Client: The target is NblA, a phycobilisome degradation protein from Oscillatoriales. What is its site like?

Consultant: It is a mostly helical surface with both hydrophobic and polar side chains. All the structures and binding effects we discuss are predictions, not measurements.

Client: Here is the target sequence: MSASHRSSESTIGELTEKILNSRRISRQDQSQLMRLLCGSYVGEREQDLVDKIYQGLHMGLIKVVD

And here is the starting binder, a nanobody: QVQLQESGGGLVQPGGSLRLSCAASGFTVSDYDMSWVRQAPGEGREWVSSISYDDDSTYYADSVKGRFTIARDNVKNTLYLLMDSLKSDDTAVYYCARLNFGGSSLFSWGQGTQVTVSS

Here is the predicted structure of the unmutated complex.
């Protein structure tokens, strides 16, 4: 279970890259992302990835799925 | 110019209720994902709840599900957290947060409002 031993910054990176690559964000992804972003230090790279996700959502390039 | 001002905190007994308010200025709350985050003394910040800008879907941490309700009033440009069945573990400063798009900070934060649950 390699993901369980990574820092929260690594986990944010993996989640954001999954969303950007698929162009889909689930409700569970949104909850997990908020939990991680609010509870941990977020590096500059991870902040940029999150910004791309939310810009993509506002522009309709990323779809919210169940 | 973006400002978030929390209010409605106070001292309450276990089992009690409070409603927190976050008055927003400089932006429209319905255009952003909005969150409540709390911080107990000596601890890191803990996400409590969020409401999604696009369809008003609500999300809650497991520790508050069934007890807390997030809502917003677009006429008053205000975010709310209704807290029921309060426990001593809910004691914290509660912050309203706006998730930003771009810029140098991920969130815009309010100054916080203290909630204290004790007999």
């Amino acid at each position: 279970m390699s993901a369980s031993h990574r820092s929260s910054e690594s986990t944010i990176g993996e989640l954001t890259e999954k969303i950007l690559n698929s162009r889909r964000i689930s409700r569970q992804d949104q909850s997990q992302l908020m939990r991680l972003l609010c509870g941990s230090y977020v590096g500059e790279r991870e902040q940029d990835l999150v910004d791309k996700i939310y810009q993509g959502l506002h522009m309709g390039l990323i779809k919210v799925v169940d | 110019q973006v400002q978030l001002q929390e209010s409605g905190g106070g001292l309450v007994q276990p089992g009690g209720s409070l409603r927190l308010s976050c008055a927003a200025s400089g932006f429209t709350v319905s255009d952003y994902d909005m969150s409540w985050v709390r911080q107990a003394p000596g601890e890191g910040r803990e996400w409590v709840s969020s409401i999604s800008y696009d369809d008003d879907s609500t999300y809650y941490a497991d520790s508050v599900k069934g007890r807390f309700t997030i809502a917003r009033d677009n006429v008053k440009n205000t975010l709310y957290l209704l807290m029921d069945s309060l426990k001593s573990d809910d004691t914290a400063v509660y912050y309203c947060a706006r998730l930003n798009f771009g810029g140098s900070s991920l969130f815009s934060w309010g100054q916080g409002t203290q909630v204290t649950v004790s007999s």

Consultant: We number sequentially along each chain, without an antibody scheme. The start is our first working design, and it has no reliable pose on the target.

Client: What do the binder swaps Asp31→Ser in CDR1 and Phe107→Leu in CDR3 do?

Consultant: Neither old residue has contacts we can assign. Computed binding stays about level, and the pose remains uncertain, so we keep the start.

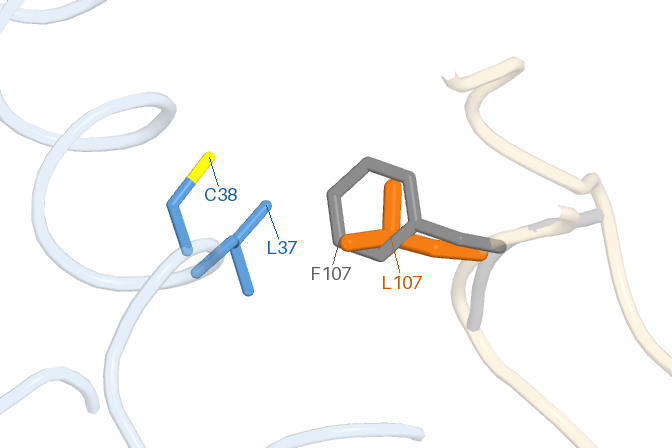
Phe107→Leu is shown with the old side chain gray, the new one orange, and target Leu37 and Cys38 blue. Here and below, any dashes link polar atoms that lie close in one sampled model; the text goes by what most predictions agree on, which may be fewer bonds.

Client: And Phe107→Val alone, from that same unplaced phenylalanine?

Consultant: There is little change in computed binding. Valine finds no consistent target contact, and the swap is not kept.

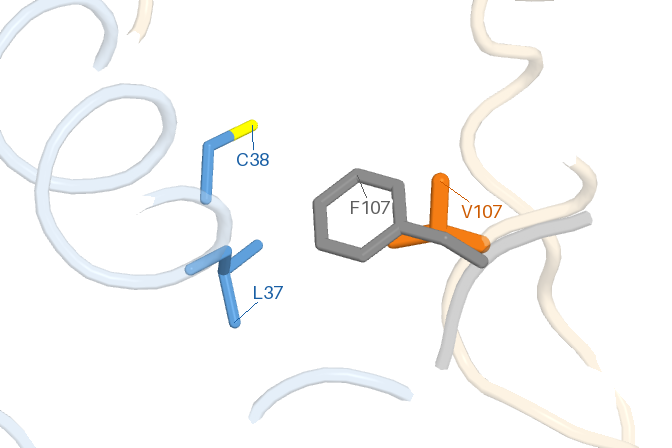
Phe107→Val is shown with target Leu37 and Cys38.

Client: What about Tyr53→Trp in CDR2 with Phe101→Pro in CDR3?

Consultant: Again, the old residues have no assignable partners. Computed binding goes up sharply, and this becomes the working design. Trp53 rests against target His58, and Pro101 against target Tyr54. The broad indole may cover the histidine well, and proline may stiffen CDR3, but this design cannot separate their contributions.

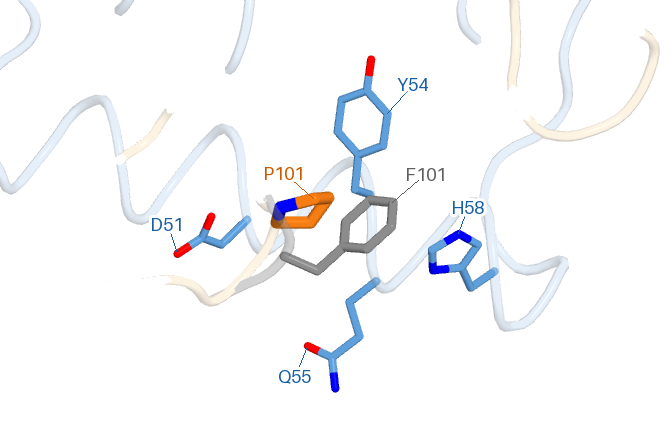
Phe101→Pro is shown with target Asp51, Tyr54, Gln55 and His58.

Client: How do Asp31→Ser, Asp33→Thr and Ser57→Ile fare together?

Consultant: In CDR1, Asp31 has no lasting contact, while Asp33 lies against target Tyr54 and hydrogen-bonds to it. Ser57 in CDR2 grazes target Arg27. Computed binding goes down steeply, with no dependable pose, so we keep none of them. Losing the aspartate's hydrogen bond is a plausible cause, though the other swaps may contribute.

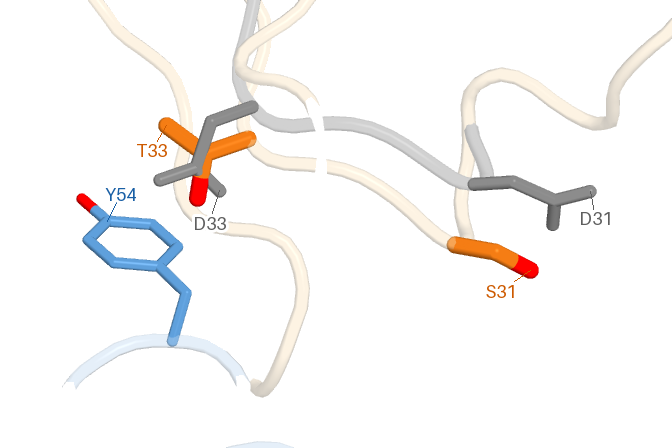
Asp33→Thr and Asp31→Ser are shown with target Tyr54.

Client: What happens with Ser50→Met and Ser57→Trp in CDR2?

Consultant: These serines only brush target Met34 and Arg27, respectively. The pair sends computed binding far down and is dropped. The binder can no longer be placed reliably, perhaps because one or both larger side chains lack room.

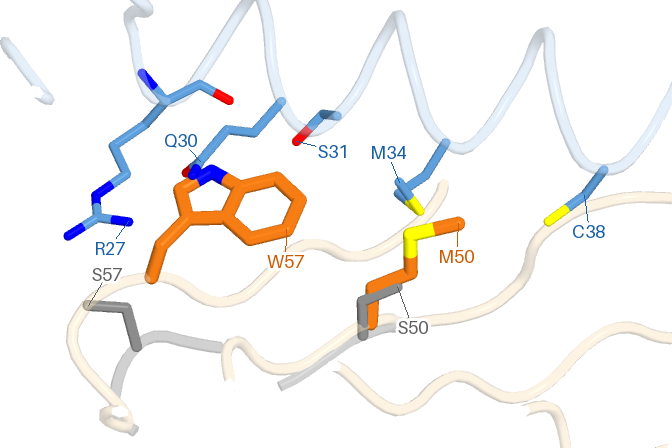
Ser57→Trp and Ser50→Met are laid onto the earlier pose, with target Arg27, Gln30, Ser31, Met34 and Cys38.

Client: And Trp53→Pro, Pro101→Phe and Phe107→Leu?

Consultant: Trp53 meets target His58, Pro101 meets target Tyr54, and Phe107 sits against target Leu37 and Cys38. Computed binding goes down a long way, leaving no clear pose, and the working design stands. Three packing residues change at once, so none can be singled out.

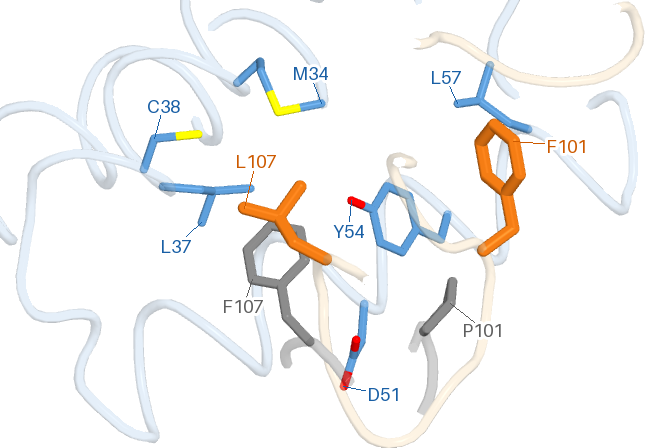
Phe107→Leu and Pro101→Phe are shown with target Met34, Leu37, Cys38, Asp51, Tyr54 and Leu57.

Client: What does Gly102→Lys do in CDR3?

Consultant: The glycine's backbone hydrogen-bonds to target Asp51. With lysine, computed binding goes down heavily, so glycine stays. A positive charge near an aspartate sounds attractive, but it appears insufficient here, and there is no trustworthy pose to show why.

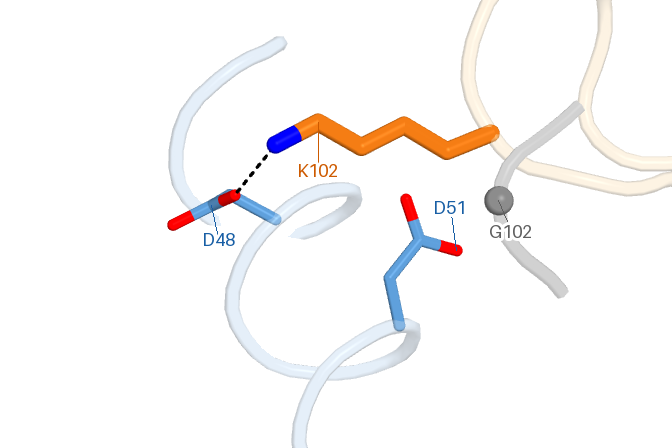
Gly102→Lys is shown with target Asp48 and Asp51.

Client: How about Asp56→Gly, Ser57→Thr and Gly102→Tyr?

Consultant: Asp56 in CDR2 has no regular partner, Ser57 skims target Arg27, and Gly102 has that backbone bond. Computed binding goes up, and all three swaps enter the working design. Gly56 makes no stable contact, while Thr57 leans on target Arg27. Tyr102 keeps the backbone bond and spreads over target Asp51, Tyr54, Gln55 and His58, adding hydrogen bonds to His58 and the Gln55 backbone. A flat ring with a polar tip probably suits this partly polar patch, although the CDR2 swaps may share the credit.

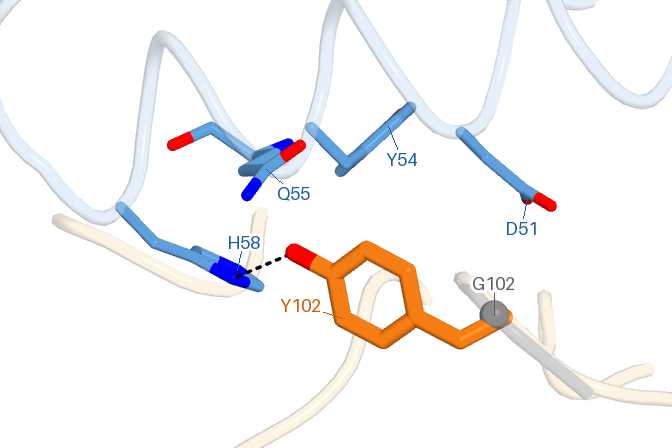
Gly102→Tyr is shown with target Asp51, Tyr54, Gln55 and His58.

Client: What follows from Trp53→Asp, where the indole lies against target His58?

Consultant: Computed binding goes down sharply, and we retain tryptophan. The pose becomes uncertain, likely because a short, charged side chain cannot replace the indole's packing surface.

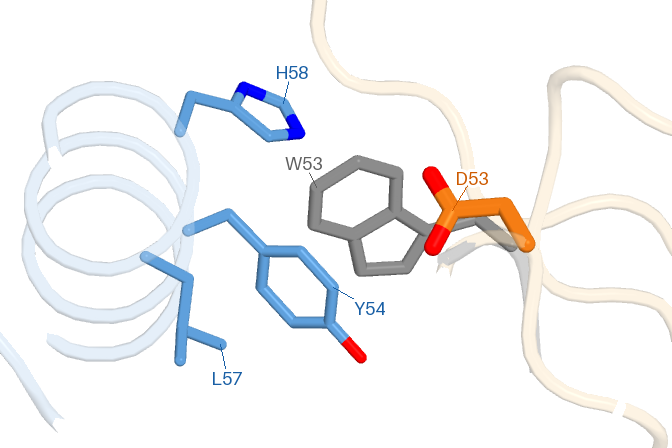
Trp53→Asp is laid onto the earlier pose, with target Tyr54, Leu57 and His58.

Client: And Tyr102→Thr?

Consultant: The tyrosine spans the target patch from Asp51 to His58. Replacing it takes computed binding far down, with no settled pose, so tyrosine stays. Threonine has a hydroxyl but little reach. Since glycine is tolerated and lysine is not, I infer that a side chain here needs a particular shape to be worth accommodating.

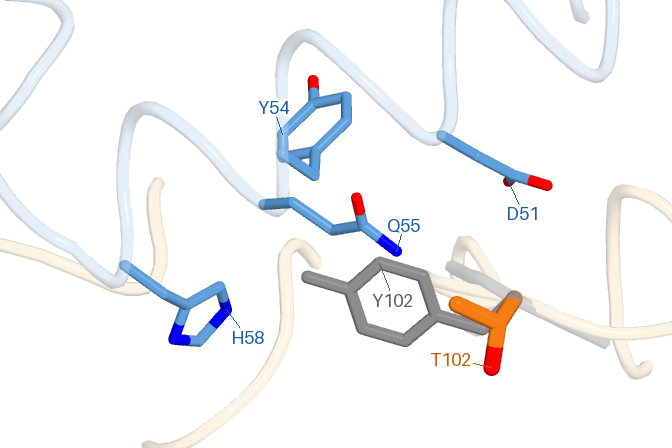
Tyr102→Thr is shown with target Asp51, Tyr54, Gln55 and His58.

Client: What about Trp53→Tyr, again at the contact with target His58?

Consultant: Computed binding goes down greatly, the placement is unreliable, and Trp53 remains. This single reversal shows that tryptophan matters even with Pro101 present. An aromatic ring alone seems inadequate, so the indole's size or shape probably counts.

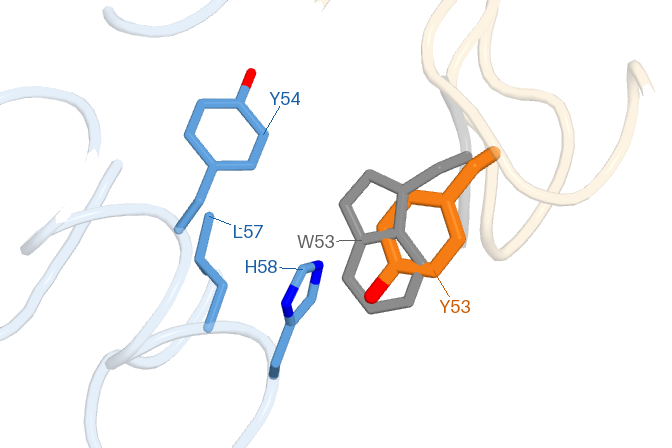
Trp53→Tyr is laid onto the earlier pose, with target Tyr54, Leu57 and His58.

Client: How does a design with Leu99→Ile and Phe107→Met in CDR3 do?

Consultant: Leu99 touches target Tyr54, and Phe107 covers target Leu37 and Cys38. Computed binding goes down by a wide margin, so neither swap is kept. Ile99 reaches target Met34 as well as Tyr54, but Met107 retains only target Cys38. Elsewhere, binder Thr57 loses its packing against target Arg27, as does binder Tyr102 against target His58. Reshaping these hydrophobic residues may shift how the whole binder sits.

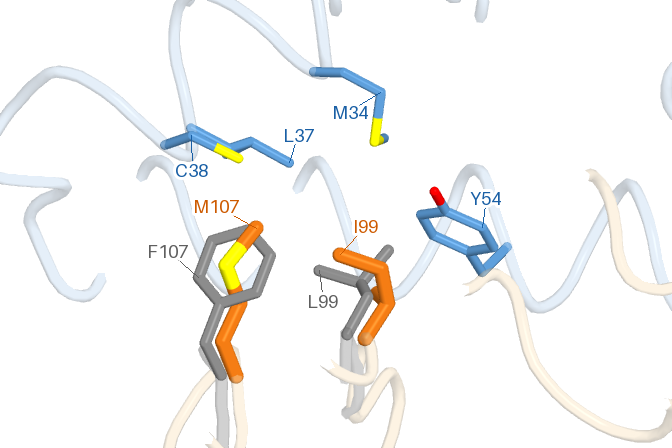
Leu99→Ile and Phe107→Met are shown with target Met34, Leu37, Cys38 and Tyr54.

Client: And Asp33→Trp with Phe107→Gln?

Consultant: Asp33 hydrogen-bonds to target Tyr54, and Phe107 rests on target Leu37 and Cys38. Here computed binding goes far down, no firm pose emerges, and we drop both. Tryptophan may crowd a polar contact, glutamine may suit the hydrophobic patch poorly, or both.

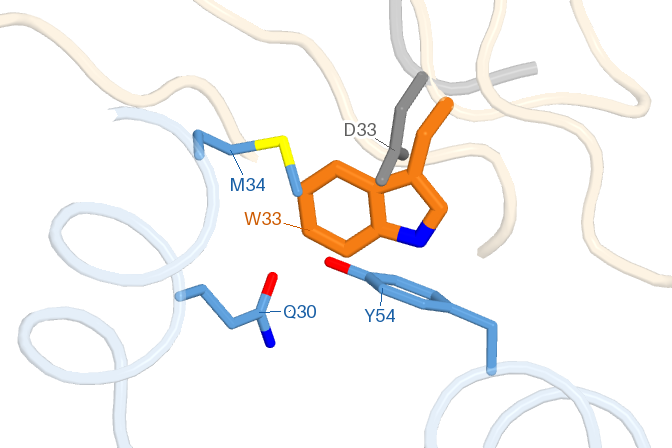
Asp33→Trp is shown with target Gln30, Met34 and Tyr54.

Client: What does Gly103→Tyr do in CDR3?

Consultant: Gly103 only just reaches target Gln47. Computed binding goes down, so we keep glycine. Tyrosine makes the same faint contact, so the contacts do not explain the decline.

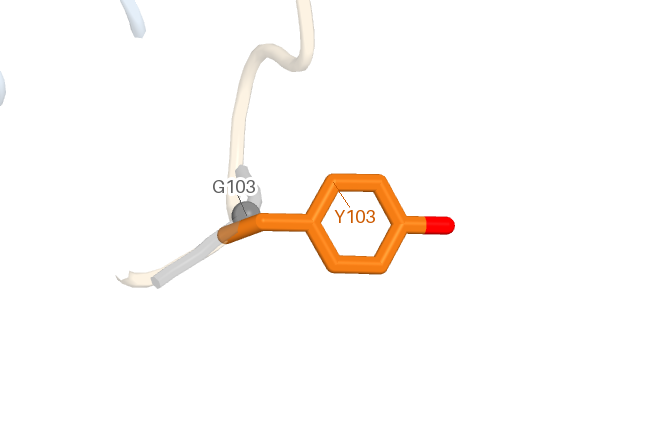
Gly103→Tyr is shown with no target residue close enough to draw.

Client: What about Tyr59→His in CDR2 and Leu106→Tyr in CDR3?

Consultant: Tyr59 lies across target Arg27, Gln30 and Ser31, hydrogen-bonding to the first two. Leu106 nestles against target Leu37 and Val42. Computed binding goes down steeply, without a credible pose, and the working design is unchanged. Histidine may be too short for those bonds, or tyrosine too bulky for the leucine's place.

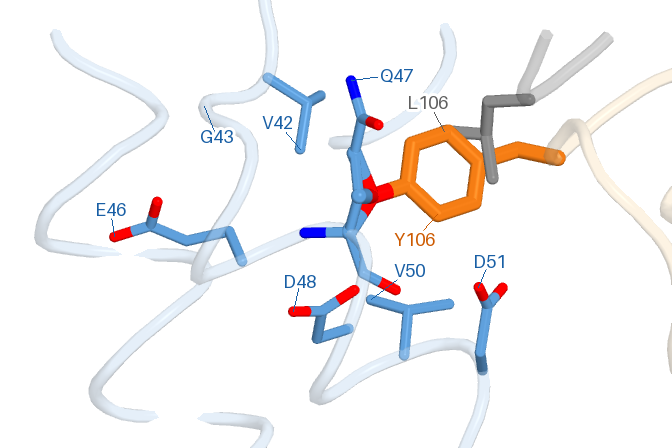
Leu106→Tyr is shown with target residues including Val42, Gln47, Val50 and Asp51.

Client: And Ser52→Met in CDR2?

Consultant: Ser52 has no persistent target contact. With methionine, computed binding goes up, and we carry the swap forward. Met52 settles against target Gln30 and Met34. Binder Leu99 also gains contact with target Met34, while binder Thr57 loses its packing against target Arg27. The flexible, nonpolar chain probably fills space that serine leaves empty.

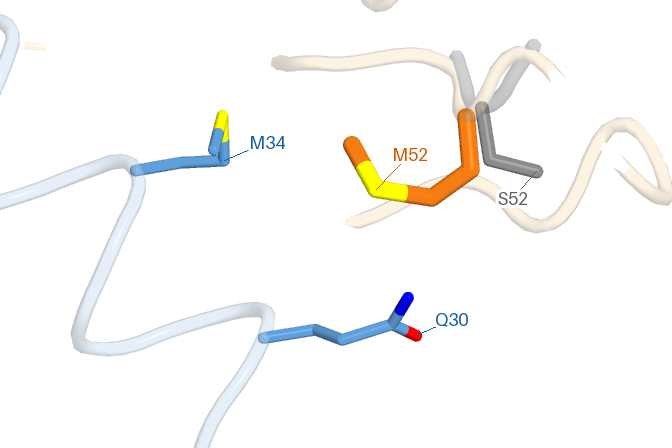
Ser52→Met is shown with target Gln30 and Met34.

Client: Which design ranks best overall?

Consultant: The one carrying Ser52→Met, Tyr53→Trp, Asp56→Gly, Ser57→Thr, Phe101→Pro and Gly102→Tyr. Its computed binding is far above the start's, and its interface is predicted with confidence. Its sequence is: QVQLQESGGGLVQPGGSLRLSCAASGFTVSDYDMSWVRQAPGEGREWVSSIMWDDGTTYYADSVKGRFTIARDNVKNTLYLLMDSLKSDDTAVYYCARLNPYGSSLFSWGQGTQVTVSS

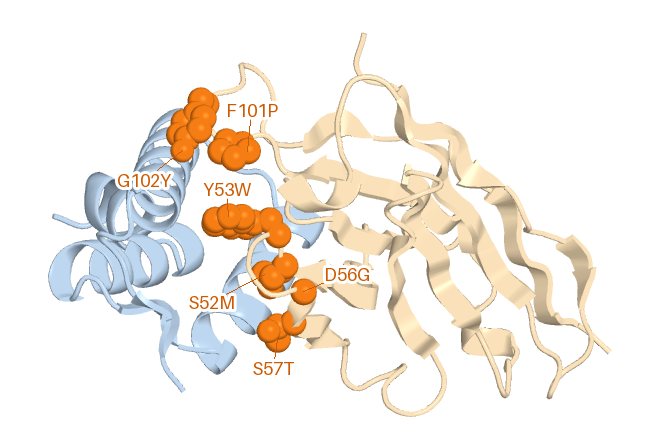
The whole final complex is shown with the target pale blue, the binder pale orange, and side chains that differ from the start as orange spheres.

Client: So what does this target want from a binder?

Consultant: The predictions favor rings around target Tyr54 and His58: a broad tryptophan at binder position 53, and a tyrosine at 102 that both packs and hydrogen-bonds. They also favor a flexible, nonpolar methionine at 52, against target Gln30 and Met34. Single swaps support all three.

Other preferences are less certain, resting on contacts and combined swaps. Binder Asp33 offers target Tyr54 a hydrogen bond, while binder Leu99 and Pro101 give it nonpolar packing. Binder Tyr59 supplies a ring and hydroxyl near target Gln30, and the binder's hydrophobic Leu106 and Phe107 cover target Leu37, Cys38 and Val42. The nanobody's framework Val37 and Trp47 also meet target Cys38, but are never varied.

The predictions disfavor aspartate or tyrosine at binder position 53, lysine or threonine at 102, tyrosine at 103, and bulk at 50 and 57 together. Even mild-looking hydrophobic swaps at 99 and 107 are costly as a pair, so shape appears to matter as much as chemical class.